# Fitting a helical minibinder to a TetR family regulator

A binder that covers greasy side chains often has to cover their polar neighbours too, and it pays for stripping water from any charge it leaves without a partner. The site on this TetR family transcriptional regulator from Bacillota posed that problem, with aromatic and aliphatic residues lying among acids, lysines and histidines.

Target sequence: MKHKNVTNEMIRDYVVEALLILMHTKDYNNITIGQITEKAGVNRSTYYRNFDSKEDIIRRFYARLLEKSLDSMDENVKASTRSYLRVHFNTFYEKKDELLLIHKAGLSYLLLDVLNMIFIDKQHLEHDFIKEISVYYHTGGIFNSFLLWFEKGMSISPDDFASICAEIYPSEKKPMLPILLQKKNK

Starting binder, 65 residues: METEEEKLEREVREFYRRVSEMKERGELKDEEDYNVVLDEMWELVKGKNVFLYVIFRAFLLSGYI

Predicted starting complex, target first:
Amino acid sequence: MKHKNVTNEMIRDYVVEALLILMHTKDYNNITIGQITEKAGVNRSTYYRNFDSKEDIIRRFYARLLEKSLDSMDENVKASTRSYLRVHFNTFYEKKDELLLIHKAGLSYLLLDVLNMIFIDKQHLEHDFIKEISVYYHTGGIFNSFLLWFEKGMSISPDDFASICAEIYPSEKKPMLPILLQKKNK
Amino acid sequence: METEEEKLEREVREFYRRVSEMKERGELKDEEDYNVVLDEMWELVKGKNVFLYVIFRAFLLSGYI
């Protein structure tokens, strides 16, 4: 077959790229599905099979970055908070211009949806409240750390930002809040 | 020579290898198998560095082990 096998992943990537290109010159709210599909080179029926909304295009962009980050890590990286965060933040930094464009459009809240989808398994967590609150707390902390980084124009290098975050993310050895309650429990 | 943090990282790295081998051998088939592995990681890191549990969950449930 001479026609290439265009996968749904490829279609999604074309649509993501198209939206981000259009956002350089147009206000996000004024960008139509027709403009996106024309730029991406896909028809509207193909678009609707892959996306429920424009916001889903942005969620796809974030999901691809997280997937790329997770896929690139070996056991040494996965076992170390500092190394994990370094890879994660460097992967995002490669898309600094796109991330800041999305942030300026007020769309960075969509990153939390993607982080929750990847890190949260509500059914398993409902049986152990300590595990549940731990996963939610750390996921929220990761999200809010990205928001601060974007708000600062990502001017702190990803390596430095990872080092700072690795020192402050809570663990039982380094509790942030509530410190007084931790001391009373020994 | 090895700090407590370095020891934990070595143990977690070894755990990833074991789980990857279990997956390769088809030993992670259903939700119960995944829950056992998740509970073992929790017991390994709780009271030391819970963030490593959160990371492990993301890799296991997303299929990147």

All structures and binding changes described here came from computation, with no laboratory measurement.

In the starting model, binder helix 1 lay along target E75 to S80, and helix 2 reached target H124, I130 and K131. Helix 3 met much of the hydrophobic surface, including target L70, Y84, F119 and I142. Each step made replacements in the running best, initially the starting design.

## Step 1. Positions 17, 59 and 64

Together, R17N, F59D and Y64F were predicted to impair binding. The variant could not be placed reliably on the target. Binder R17 had only grazed target E75, whereas F59 had rested against target L70, M73, K78 and Y84, and Y64 against E67, L70 and D71. Putting aspartate in the largely nonpolar surroundings of F59 was a plausible cause, though it was not tested alone. The starting design was retained.

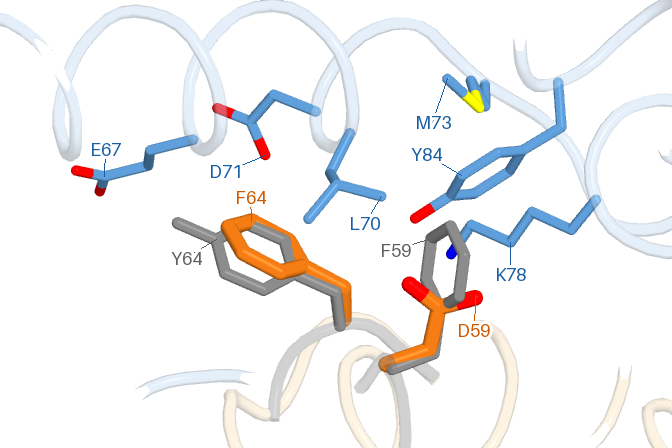
Binder Y64F and F59D near target L70, D71, M73 and Y84, with old side chains gray, new ones orange and target residues blue. Only one of the repeated predictions is pictured each time, with dashes for its possible hydrogen bonds; some don't hold up in repeat predictions, and the text doesn't count them.

## Step 2. Positions 16, 49 and 51

The combination Y16R, N49Q and F51Y was also predicted to impair binding and was dropped. No dependable pose emerged. Binder Y16 had touched target E75 and K78, N49 had hydrogen-bonded to target T81, and F51 had occupied a pocket lined by target T81, Y84, L85, H138, I142 and Y169. An added hydroxyl might have fitted that pocket poorly, but any of the replacements could have contributed.

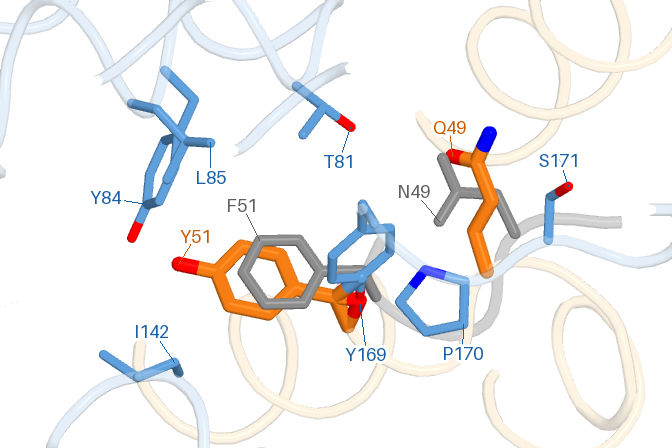
Binder F51Y and N49Q among target T81, Y84, L85, I142 and Y169.

## Step 3. Position 54

V54F alone was predicted to impair binding and was discarded. The valine in helix 3 had nestled against target F119, V135 and H138; with phenylalanine, the binder's position became uncertain. Both side chains are hydrophobic, so the likely difficulty was a ring too large for the space.

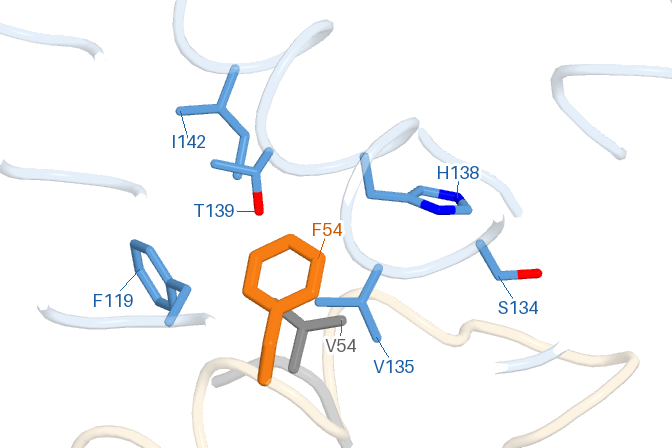
Binder V54F beside target F119, V135 and H138.

## Step 4. Position 64

Y64R was predicted to improve binding greatly, giving a new running best. In the binder's terminal loop, arginine preserved tyrosine's contact with target L70 and its backbone hydrogen bond to target K78. It gave up contact with target E67 but formed a salt bridge with D71. Arginine probably suited this spot because its hydrocarbon stem could lie against the leucine while its charged tip met the acid.

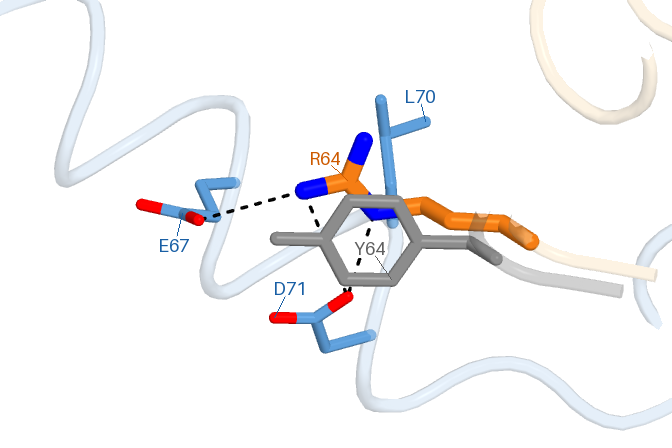
Binder Y64R beside target E67, L70 and D71.

## Step 5. Positions 9, 13 and 52

A large predicted impairment of binding followed E9Q, R13K and L52V, and none was kept. Binder Q9 still touched target S80, and K13 retained the hydrogen bond to target N76 while losing contact with E75. In helix 3, the shorter V52 scarcely reached target A79, which leucine had covered. Looser packing may have mattered, but these modest shifts did not readily explain so large an effect.

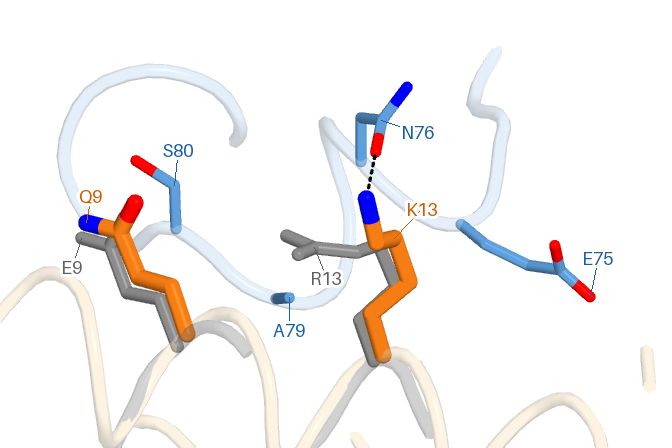
Binder R13K and E9Q opposite target E75, N76, A79 and S80.

## Step 6. Position 51

F51M was predicted to impair binding, so phenylalanine stayed. Methionine still reached target T81, L85, I142 and Y169, but lost Y84 and H138. Hydrophobic character alone was apparently insufficient: a broad, flat ring seemed to fill this pocket better than a slender, flexible chain.

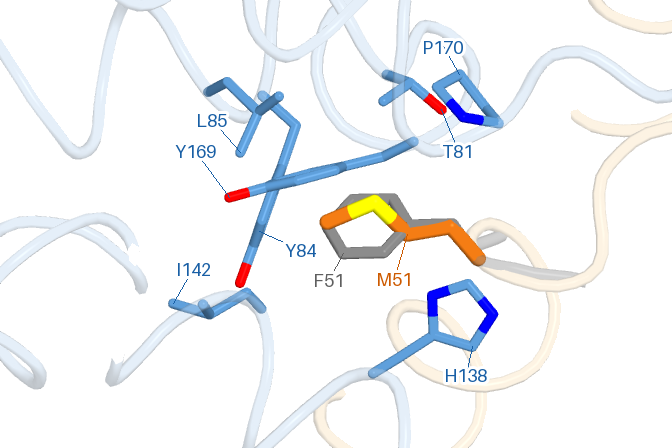
Binder F51M among target Y84, L85, H138, I142 and Y169.

## Step 7. Position 58

With A58H, the prediction was again impaired binding, and the replacement was rejected. Alanine in helix 3 had touched target F119. Histidine also reached target L70 and I118 and hydrogen-bonded to Y84, while binder Y16 lost contact with target E75. Crowding, or the cost of burying a polar ring, may have outweighed the added contacts.

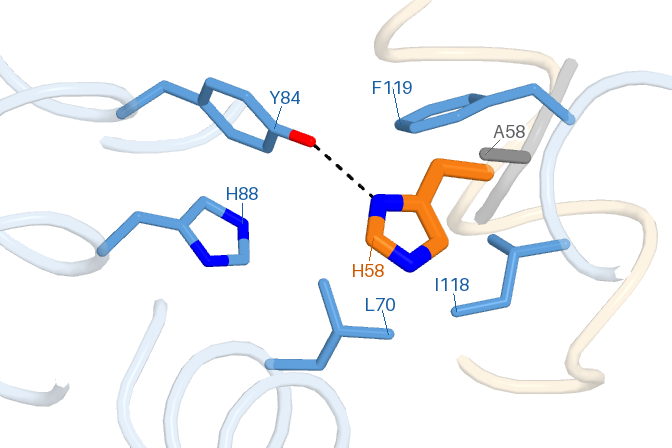
Binder A58H near target L70, Y84, I118 and F119.

## Step 8. Positions 13 and 35

R13A and N35L were jointly predicted to improve binding, and both entered the running best. Alanine surrendered the hydrogen bond to target N76 but still touched E75, which now formed a salt bridge with binder R17. In helix 2, leucine settled against target L125 and H127, where asparagine had merely brushed H127. Either the new charge pair or the fuller packing could have supplied the gain.

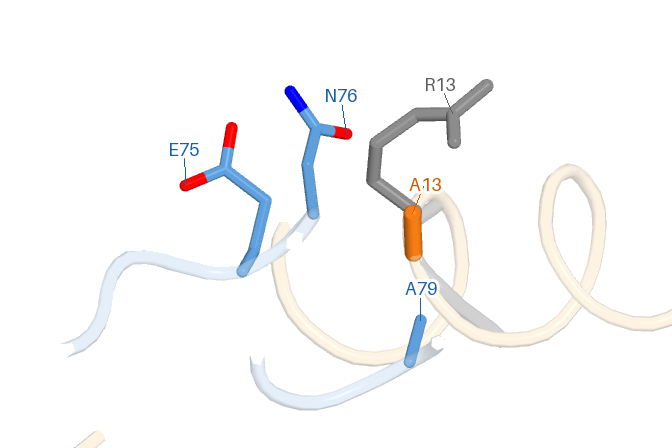
Binder R13A opposite target E75, N76 and A79.

## Step 9. Positions 30, 35 and 46

D30T, L35Q and K46G together were predicted to improve binding further and were carried forward. Glutamine kept the contact with target L125 and hydrogen-bonded to H127, matching a partly polar surface. Of the binder's loop residues, T30 made no lasting target contact and G46 only skimmed target K173. Hydrogen bonds also appeared from binder E31 to target H124, and from binder R57 to the backbone of target D121 and K122. The benefit could not be assigned to one replacement.

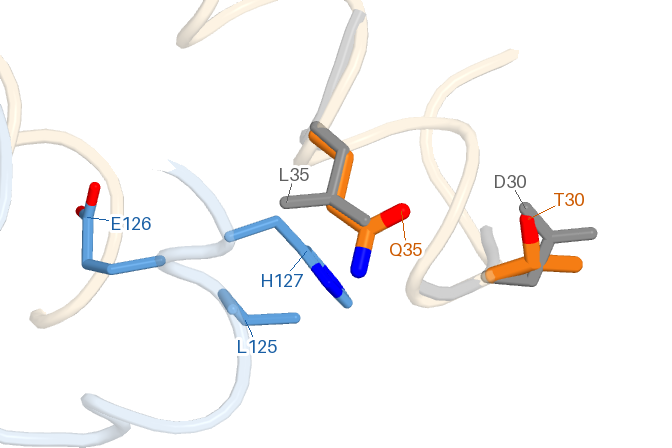
Binder L35Q and D30T, shown with target L125, E126 and H127.

## Step 10. Positions 43 and 64

The pair E43Q and R64E was predicted to impair binding and was not adopted. Binder position 43 had no persistent target contact in either form. E64 kept the backbone hydrogen bond to target K78, but lost contact with L70 and put a negative charge beside D71. Exchanging a salt bridge for repulsion was the likelier cause.

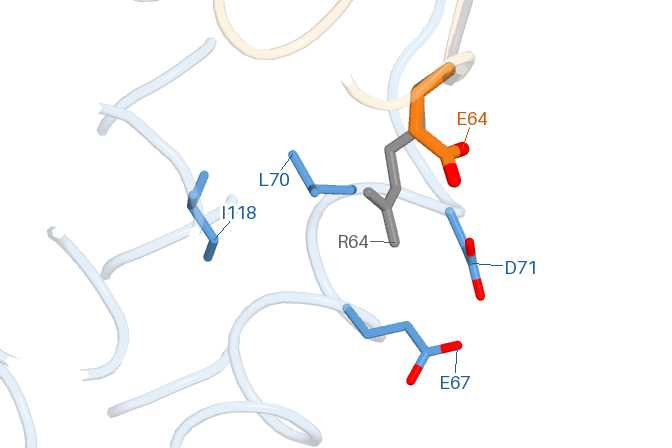
Binder R64E beside target E67, L70 and D71.

## Step 11. Position 64

R64L was predicted to impair binding, leaving the running best as it was. Leucine preserved both the contact with target L70 and the backbone bond to K78, but could not pair with D71. This single replacement supported the inference that arginine's charge contributed something packing could not supply.

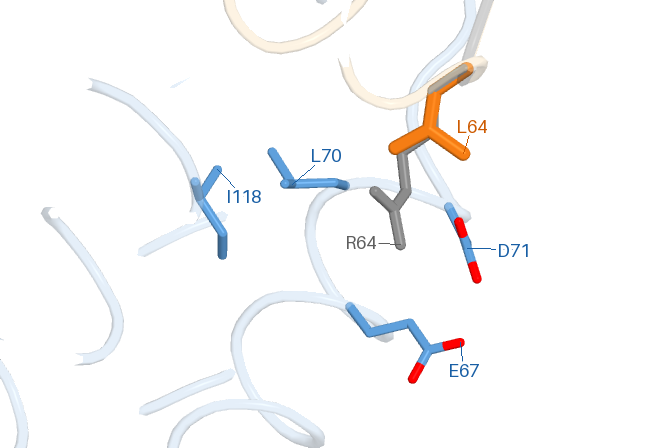
Binder R64L beside target L70, D71 and I118.

## Step 12. Positions 9, 16 and 49

Combining E9L, Y16W and N49H was predicted to impair binding severely, and the set was discarded. Binder E9 had met target S80, Y16 had lain against target E75 and K78, and N49 had hydrogen-bonded to target T81 while touching P170. Larger rings might have disturbed the latter two sites, but without a trustworthy pose the cause remained unresolved.

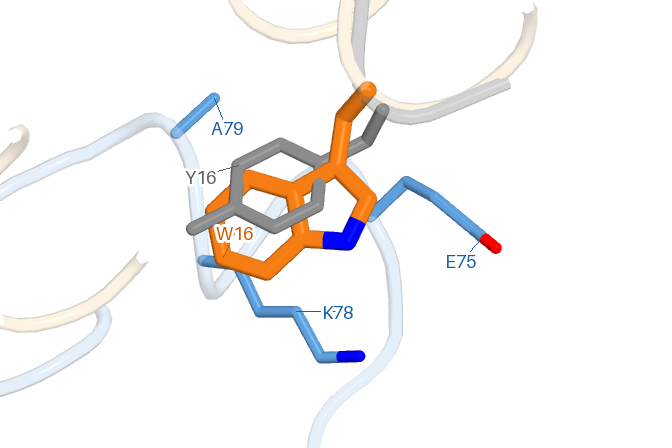
Binder Y16W near target E75, K78 and A79, with the variant laid onto the earlier design's pose.

## Step 13. Positions 9, 13 and 31

E9D, A13G and E31P left predicted binding about unchanged and were not carried forward. Binder D9 gained a hydrogen bond to target S80, G13 made little contact, and binder E5 formed a salt bridge with target R82. Proline in helix 2 lost the glutamate's interactions with target H124 and L125. Gains along helix 1 may have offset those losses.

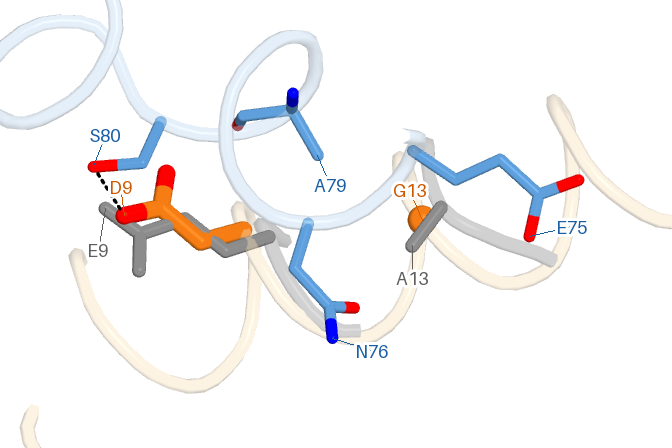
Binder E9D and A13G opposite target E75, N76, A79 and S80.

## Step 14. Positions 31 and 46

E31P with G46K was predicted to impair binding, and neither was kept. Proline again lost the hydrogen bond to target H124, and the restored lysine found no stable partner. Binder Q35, R57 and L61 also lost interactions with target K122 or L125. Because step 13 had tolerated proline, the penalty might have come from removing the loop glycine or from lacking that step's compensating contacts.

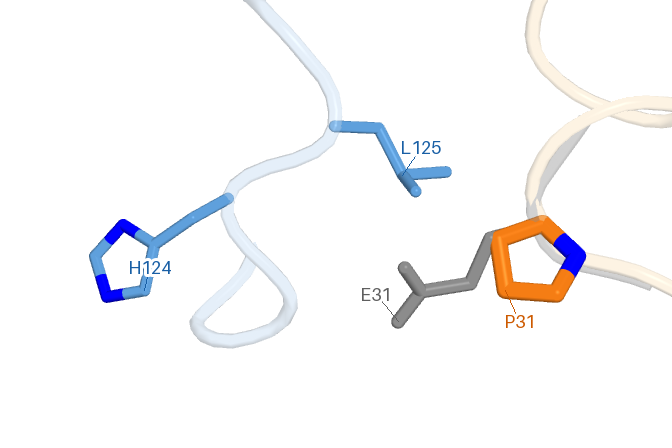
Binder E31P beside target H124 and L125.

## Step 15. Positions 49, 50 and 59

N49S, V50P and F59S were collectively predicted to impair binding and were set aside. Binder S49 lost the hydrogen bond to target T81, while P50, like valine, made only glancing contacts. S59 still touched target K78 but left L70, M73 and Y84. Uncovering this hydrophobic patch was a plausible cost, consistent with step 1, although position 59 was never changed alone.

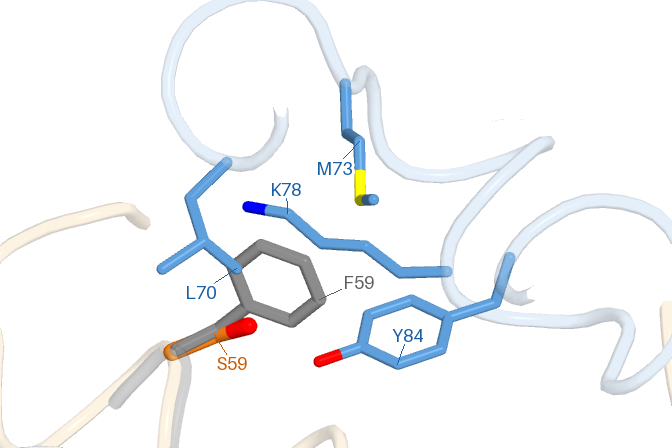
Binder F59S facing target L70, M73, K78 and Y84.

## Step 16. Positions 50, 51 and 55

V50T, F51T and I55Q were predicted to impair binding sharply and were rejected. Binder T50 remained peripheral. T51 hydrogen-bonded to the backbone of target P170 but, of the former pocket, retained only T81. Q55 kept isoleucine's contact with target Y84 and added hydrogen bonds to T81 and the K78 backbone. The new bonds apparently could not repay the lost aromatic packing, in keeping with step 6.

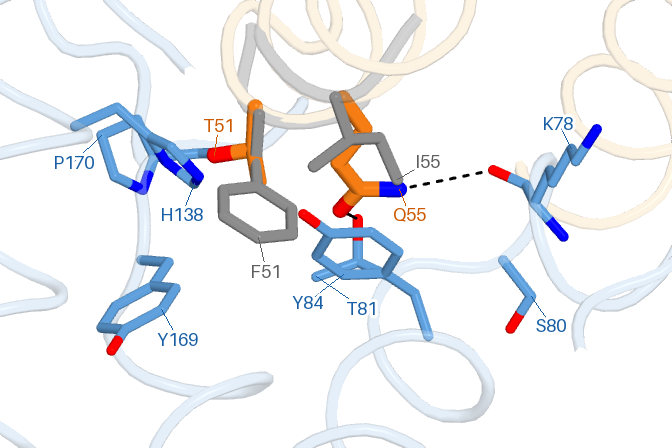
Binder F51T and I55Q near target K78, T81, Y84, H138 and P170.

## Step 17. Position 50

V50L made essentially no difference to predicted binding, so valine remained. Where valine had lightly touched target S134, H138 and K173, leucine lay against S171, E172 and K173, with a backbone hydrogen bond to S171. A hydrophobic side chain may have had little to gain from this polar stretch.

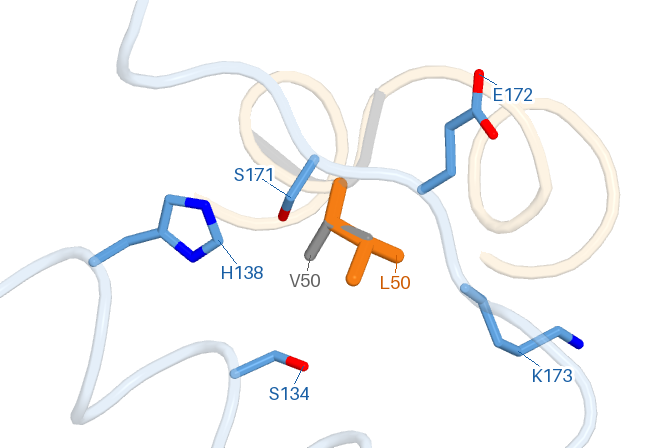
Binder V50L near target S134, H138, S171, E172 and K173.

## The final design and what the target wants

The best design overall came from step 9 and carried R13A, D30T, N35Q, K46G and Y64R. Its modelled interface was confident, and its predicted binding was far better than at the start.

Final binder: METEEEKLEREVAEFYRRVSEMKERGELKTEEDYQVVLDEMWELVGGKNVFLYVIFRAFLLSGRI

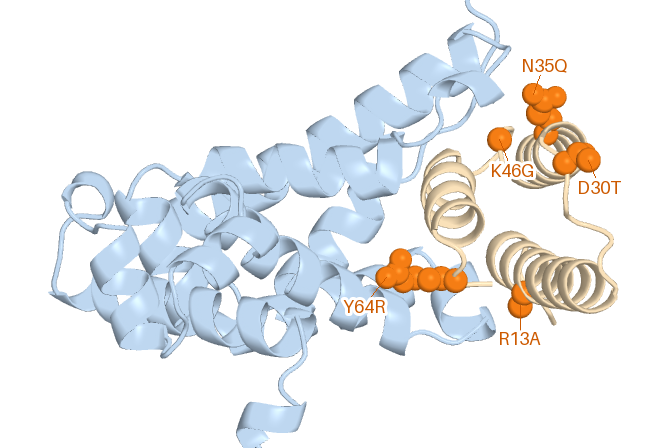
The final complex, with the target pale blue, the binder pale orange and side chains that differ from the start as orange spheres.

The predictions favored a closely fitted hydrophobic face on binder helix 3: phenylalanine at 51 in the pocket around target Y84, H138 and I142, and compact V54 and A58 against target F119. With less direct evidence, they supported keeping binder F59 over target L70 and M73, and I55 against Y84.

Around that core, they favored complementary polar groups, most clearly arginine at binder position 64 beside target D71. The best model also paired binder Q35 with target H127, E31 with H124, N49 with T81, D39 with K131, and R57 with E126 and the nearby backbone, though none was tested singly.

They argued against bulk at binder positions 54 and 58, small polar residues at 51 and probably 59, and an acidic or uncharged residue at 64. Extra hydrogen bonds did not rescue variants that gave up hydrophobic fit.